# Fitting a minibinder to the strand edge of a UspA domain

The surface to be covered is the C-terminal strand of a UspA domain-containing protein from Methanobrevibacter, together with a neighbouring helix and the N-terminus. A 64-residue minibinder pairs its fourth strand with that target strand and rests its sheet and helix alongside.

Target sequence: MFENIMVPSDGSEYSYLAVETAFEIAKKFNSKVTAVYVLDENTSFSYDDLEDEGNKILAKISEKGKKEGVMVIEHLITADPLRDMKIIAEKTQVDSIVINSLGKNRSENLKIGSIADRVIRTFDIPIVLVK

Starting binder: MEEEILAEVERPDGTAVGIKRVTLEDGRTVYRLFYRRDGDEIEAVLHNFNEADIDRLKRVLEAQ

Predicted complex (target, then binder):
Amino acid sequence: MFENIMVPSDGSEYSYLAVETAFEIAKKFNSKVTAVYVLDENTSFSYDDLEDEGNKILAKISEKGKKEGVMVIEHLITADPLRDMKIIAEKTQVDSIVINSLGKNRSENLKIGSIADRVIRTFDIPIVLVK
Amino acid sequence: MEEEILAEVERPDGTAVGIKRVTLEDGRTVYRLFYRRDGDEIEAVLHNFNEADIDRLKRVLEAQ
Repeated sequence: MFENIMVPSDGSEYSYLAVETAFEIAKKFNSKVTAVYVLDENTSFSYDDLEDEGNKILAKISEKGKKEGVMVIEHLITADPLRDMKIIAEKTQVDSIVINSLGKNRSENLKIGSIADRVIRTFDIPIVLVK
Repeated sequence: MEEEILAEVERPDGTAVGIKRVTLEDGRTVYRLFYRRDGDEIEAVLHNFNEADIDRLKRVLEAQ
């Protein structure tokens, strides 16, 4: 438990609370943090623009890890975030997930909320649900 | 609603991390992780944690 903690992040304040929580756990357990940005394969936005945004988000998380002594693994993955989150967790071999129950952005503000709901219903590994 | 702190570690910088048991008004119990800094508190619900997982989490926090 807590050897490899998955944290999906979309760059919102809500997802960053999940990152902070994961880092507090990781410092206590000497965990790896697997930070995942999911580029929604069904997006109407430019893939290049979202890829650039995702890489900036992941880099910020990795810089936090360097400052705090937490090993961070970055994954930018094009997928369906509702359908594929469990598969992503399985392929990255995480043993826990830290997520925020709410998420917001201008065009996808319910996506993290819908993702949290799907994770709660389908995951069997420990879930830390940040309010 | 009733809350019981199971473990809490306060660092010299004034931050704290801990686990509490919350007994809801309908009698159910849930476990929450909390992190406190400068009067602010972040809480997280611990889902899919069995009693052994909670005990392990307590021990790791108390060993700090």

All structures here are computed, and each change in binding reflects a model's assessment of the interface rather than a measurement. Each round mutates the incumbent, the best binder so far.

## The paired strand and its flanks

How does R11L+F49L compare with the starting binder? It probably underperforms, and is dropped. Binder R11 sits near the like-charged target K28, while binder F49 nestles against target M1, F2, P126 and V128. The mutant cannot be placed reliably on the target, so its contacts are unknown, and neither mutation can be blamed alone.

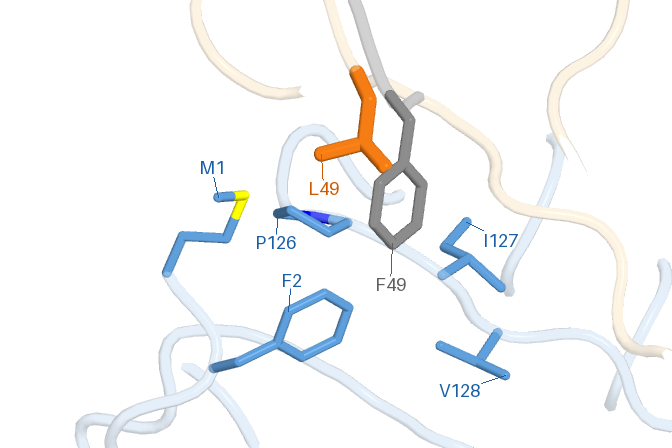
F49L, with the old side chain gray, the new one orange, and target M1, F2, P126 and V128 blue. Dashes in these pictures mark polar contacts in a single prediction; the text goes by what most predictions agree on, which may be fewer bonds.

What is the expected binding outcome of H47Y? Probably improved binding, so it is carried forward. Tyrosine keeps histidine's backbone hydrogen bond to target I127 and its packing on I120 and I127, and also reaches L129. Binder N48 gains contact with target I125. Wider nonpolar coverage is a tentative explanation.

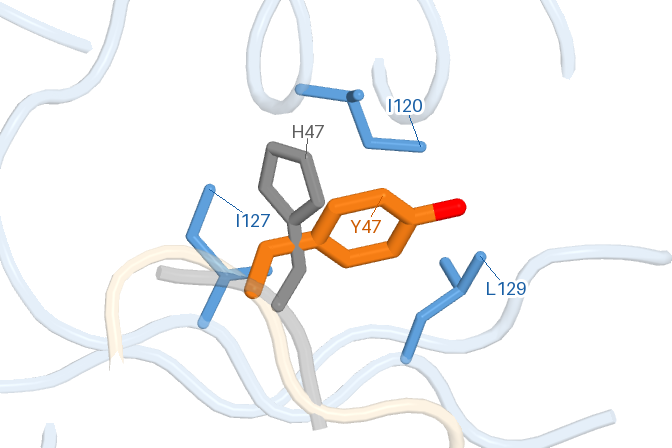
H47Y beside target I120, I127 and L129.

Is Y47F likely to hurt the interaction? No, it probably stays the same, and Y47 remains. Phenylalanine touches the same target residues and keeps the backbone bond, suggesting that the tyrosine hydroxyl adds little.

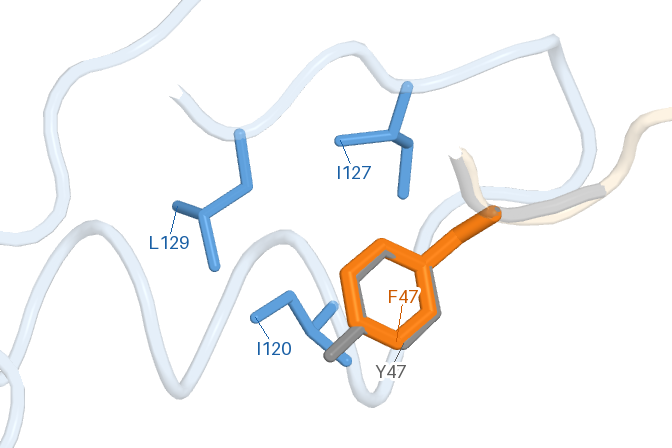
Y47F beside target I120, I127 and L129.

Does E43D+D53T give the target a stronger partner? No, a weaker one is predicted, and the incumbent stands. Binder position 43 keeps its backbone bond to target K131, and 53 still touches target M1. Elsewhere, binder F49 loses target V128, which may matter, but this round cannot separate the mutations.

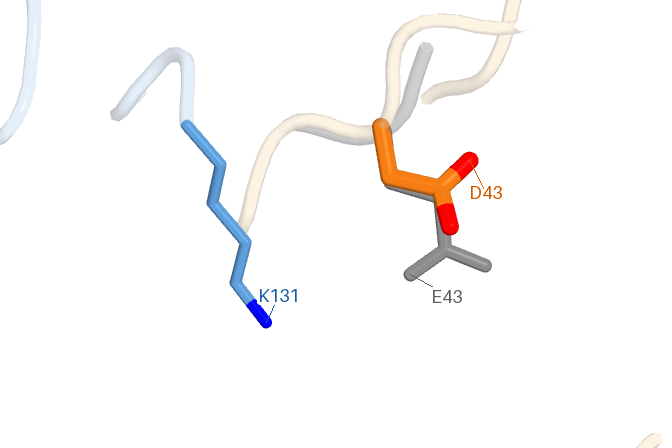
E43D beside target K131.

## The binder's helix and the loop before it

Does R56K improve binding? No, it is predicted to be roughly neutral, so R56 stays. Lysine preserves this helix position's positive charge and its contact with target M1, and adds target F29. An extra contact need not bring a benefit.

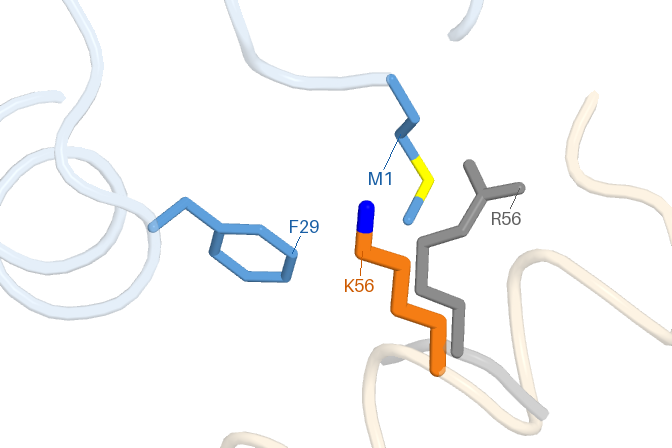
R56K beside target M1 and F29.

How does V17I+L57F fare against the incumbent? It probably outperforms it by a wide margin, and both mutations are kept. On the binder's second strand, V17 only grazes target K28, whereas I17 rests on target E24. On the binder's helix, L57 touches target F29, while F57 reaches both F2 and F29. Binder E43 also gains a salt bridge to target K131. Fuller packing, including a cluster of aromatic rings, plausibly helps, though neither mutation earns separate credit.

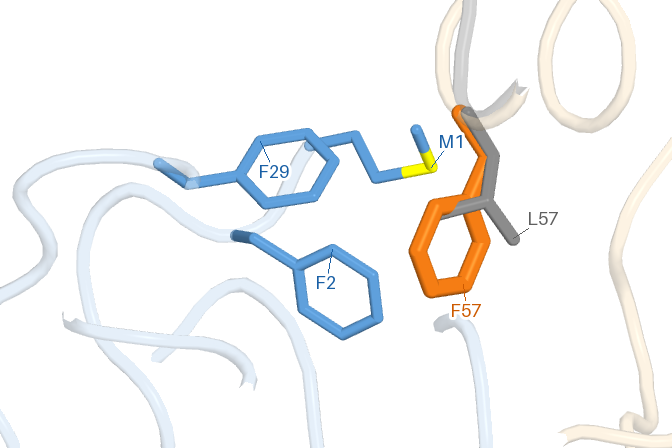
L57F beside target M1, F2 and F29.

What should be expected from F49S? Probably much diminished binding, so F49 stays. Its ring lies against target M1, F2, P126 and V128, whereas small, polar serine merely brushes M1 and P126. Binder L46 and N48 also lose packing, and the E43 salt bridge disappears. The ring seems to anchor this loop in a hydrophobic patch and steady the adjoining strand.

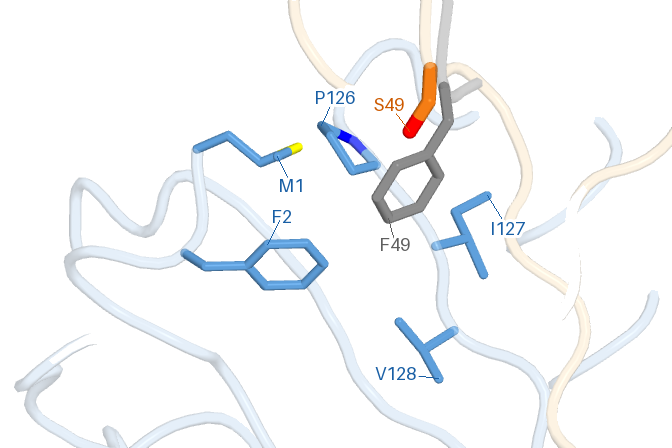
F49S beside target M1, F2, P126 and V128.

## Across the binder's sheet

Is R37H likely to harm the interaction? Yes, it likely does, and it is discarded. Arginine, on the binder's third strand, lies near the like-charged target K64, while histidine makes no lasting target contact. Removing a repulsion should help, so these contacts do not explain the result.

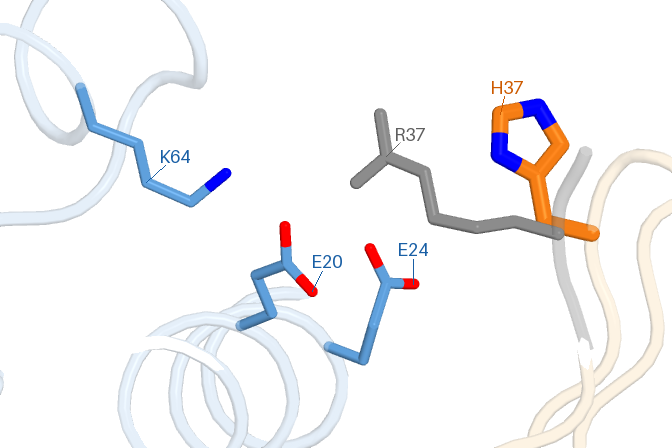
R37H with target E20, E24 and K64.

Does E43D alone make a stronger partner? No, an equivalent one is predicted, and E43 remains. The shorter aspartate gives up the salt bridge and packing with target K131 but keeps the backbone bond. The bridge therefore looks dispensable. Suspicion for the earlier E43D+D53T loss shifts toward D53T, although the incumbent has since changed.

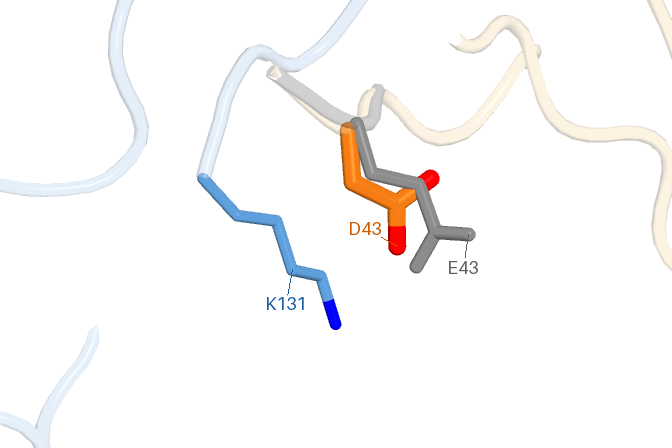
E43D beside target K131.

Does Y35L improve binding? Yes, according to the prediction, and it joins the incumbent. Tyrosine lies against target E24, while leucine touches both E24 and T21. A compact, branched side chain may fit this face of the target helix better than a broad ring.

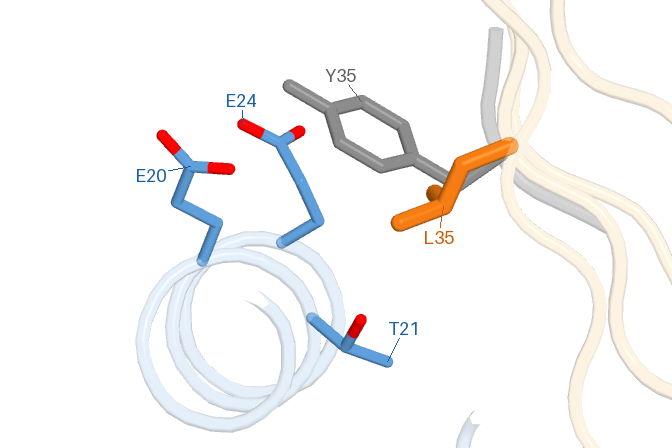
Y35L beside target E20, T21 and E24.

How does L33Y compare with the incumbent? It probably falls far short, so L33 stays. Leucine touches target I25. Tyrosine keeps that contact and adds T21, while binder R11 and R37 form salt bridges with target E24. These gains do not explain the loss, though a bulky ring with a polar tip may be hard to bury here.

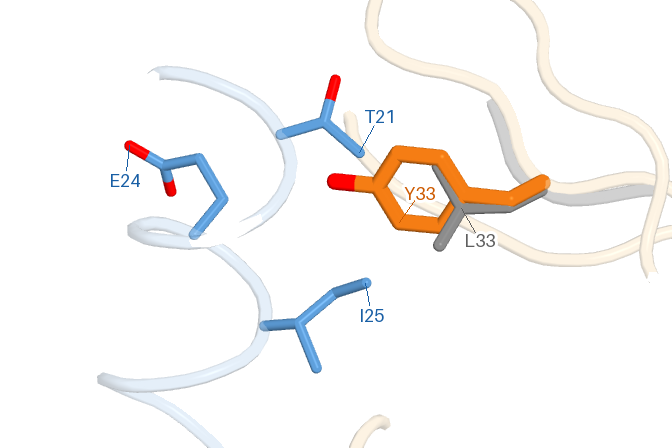
L33Y beside target T21, E24 and I25.

## The strand edge and the binder's tail

What is the expected outcome of E43Y+N48M? Probably far weaker binding, and neither is kept. Binder Y43 retains the backbone bond to target K131 but loses the salt bridge. Binder M48 still rests on target D124 and I125, but lacks asparagine's hydrogen bonds to the backbone of F123 and I125. Since E43D loses the bridge harmlessly, those hydrogen bonds are the likelier cause, although neither mutation is tested alone.

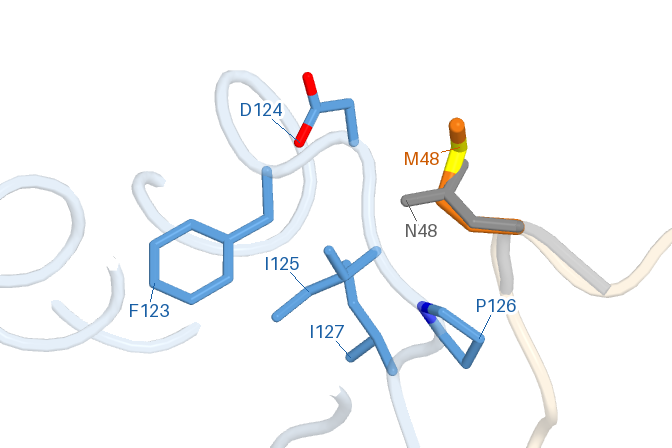
N48M beside target F123, D124 and I125.

Is Y47D likely to hurt the interaction? No, it probably stays about the same, and Y47 is retained. Aspartate loses the packing on target I120, I127 and L129, leaving only the backbone bond to I127. Nonpolar coverage thus cannot by itself explain the earlier gain from H47Y.

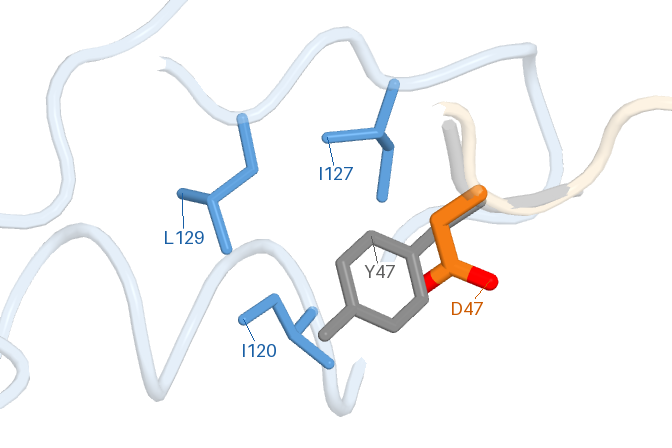
Y47D beside target I120, I127 and L129.

Does Q64Y offer the target a stronger partner? No, probably an equivalent one, so Q64 stays. Both versions of the binder's terminal residue lean on target K28, and tyrosine adds hydrogen bonds to the backbone of K27 and K28. At a chain end, mobility and competing water may offset such bonds.

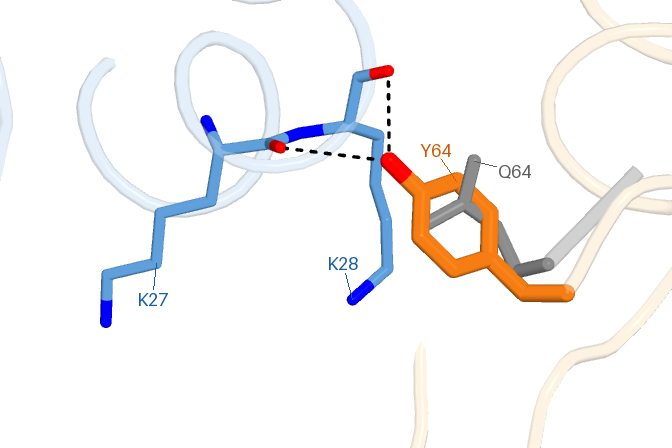
Q64Y beside target K27 and K28.

Does Y47W improve binding? No, the modelled effect is roughly neutral, and the incumbent holds. Tryptophan keeps the backbone bond and the packing on target I120 and I127, but misses L129. Binder N48 also loses its packing on target D124 and I125. Position 47 evidently tolerates very different side chains.

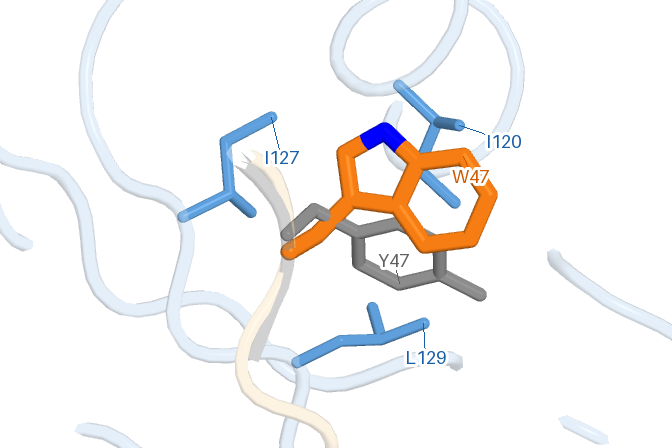
Y47W beside target I120, I127 and L129.

How does A44I fare against the incumbent? It probably underperforms, and is set aside. Alanine sits on target V130, whereas isoleucine meets T21 and V128 instead. Despite gains elsewhere, binder L33 loses target I25 and binder E43 loses its salt bridge. Extra bulk may shift the way the sheet sits.

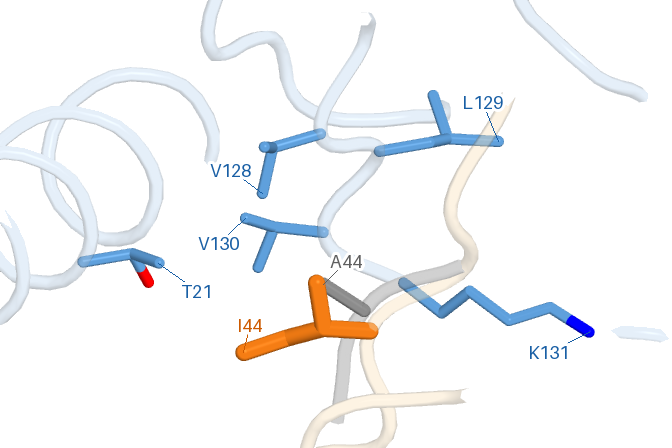
A44I beside target T21, V128 and V130.

What binding outcome is expected from A44P? Probably a large loss, so A44 stays. Proline keeps contact with target V130 and adds V128, but binder E43 loses both its backbone bond and its salt bridge to target K131, and binder I42 leaves target L17. Proline's constrained backbone likely disrupts this end of the strand pairing.

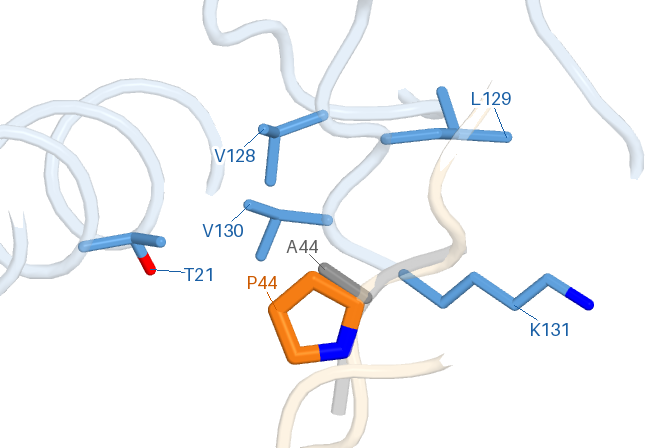
A44P beside target V128, V130 and K131.

## The whole interface

The best design carries H47Y+V17I+L57F+Y35L and is predicted to bind far better than the starting binder.

Final sequence: MEEEILAEVERPDGTAIGIKRVTLEDGRTVYRLFLRRDGDEIEAVLYNFNEADIDRFKRVLEAQ

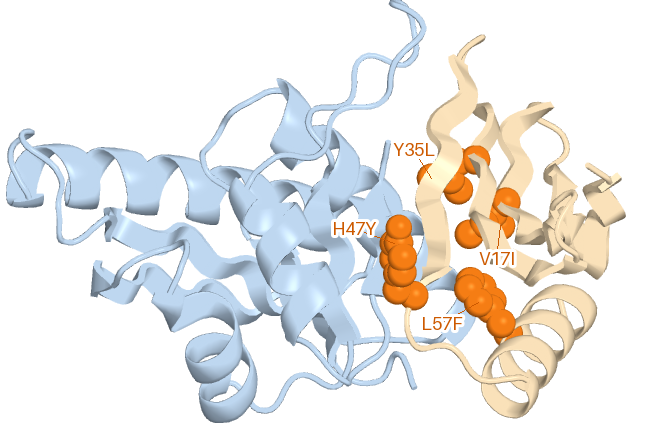
The final complex, with the target pale blue, the binder pale orange and the side chains that differ from the start as orange spheres.

The predictions favor a binder whose positions 43, 45 and 47 pair, backbone to backbone, with target K131, L129 and I127. Along that binder strand, 43 accepts either acidic residue, and 44 does better with alanine than with isoleucine or, especially, proline. At 47, tyrosine beats histidine for unclear reasons, and phenylalanine, tryptophan and aspartate do about as well as tyrosine.

Beside the strand, the predictions favor an aromatic binder F49 on the hydrophobic patch around target F2, and probably binder N48 for its hydrogen bonds to the target's loop. Facing the target helix, they favor leucines at binder 33 and 35, arginine at 37, and I17 together with F57. The single changes they most strongly discourage are serine at 49, tyrosine at 33 and proline at 44.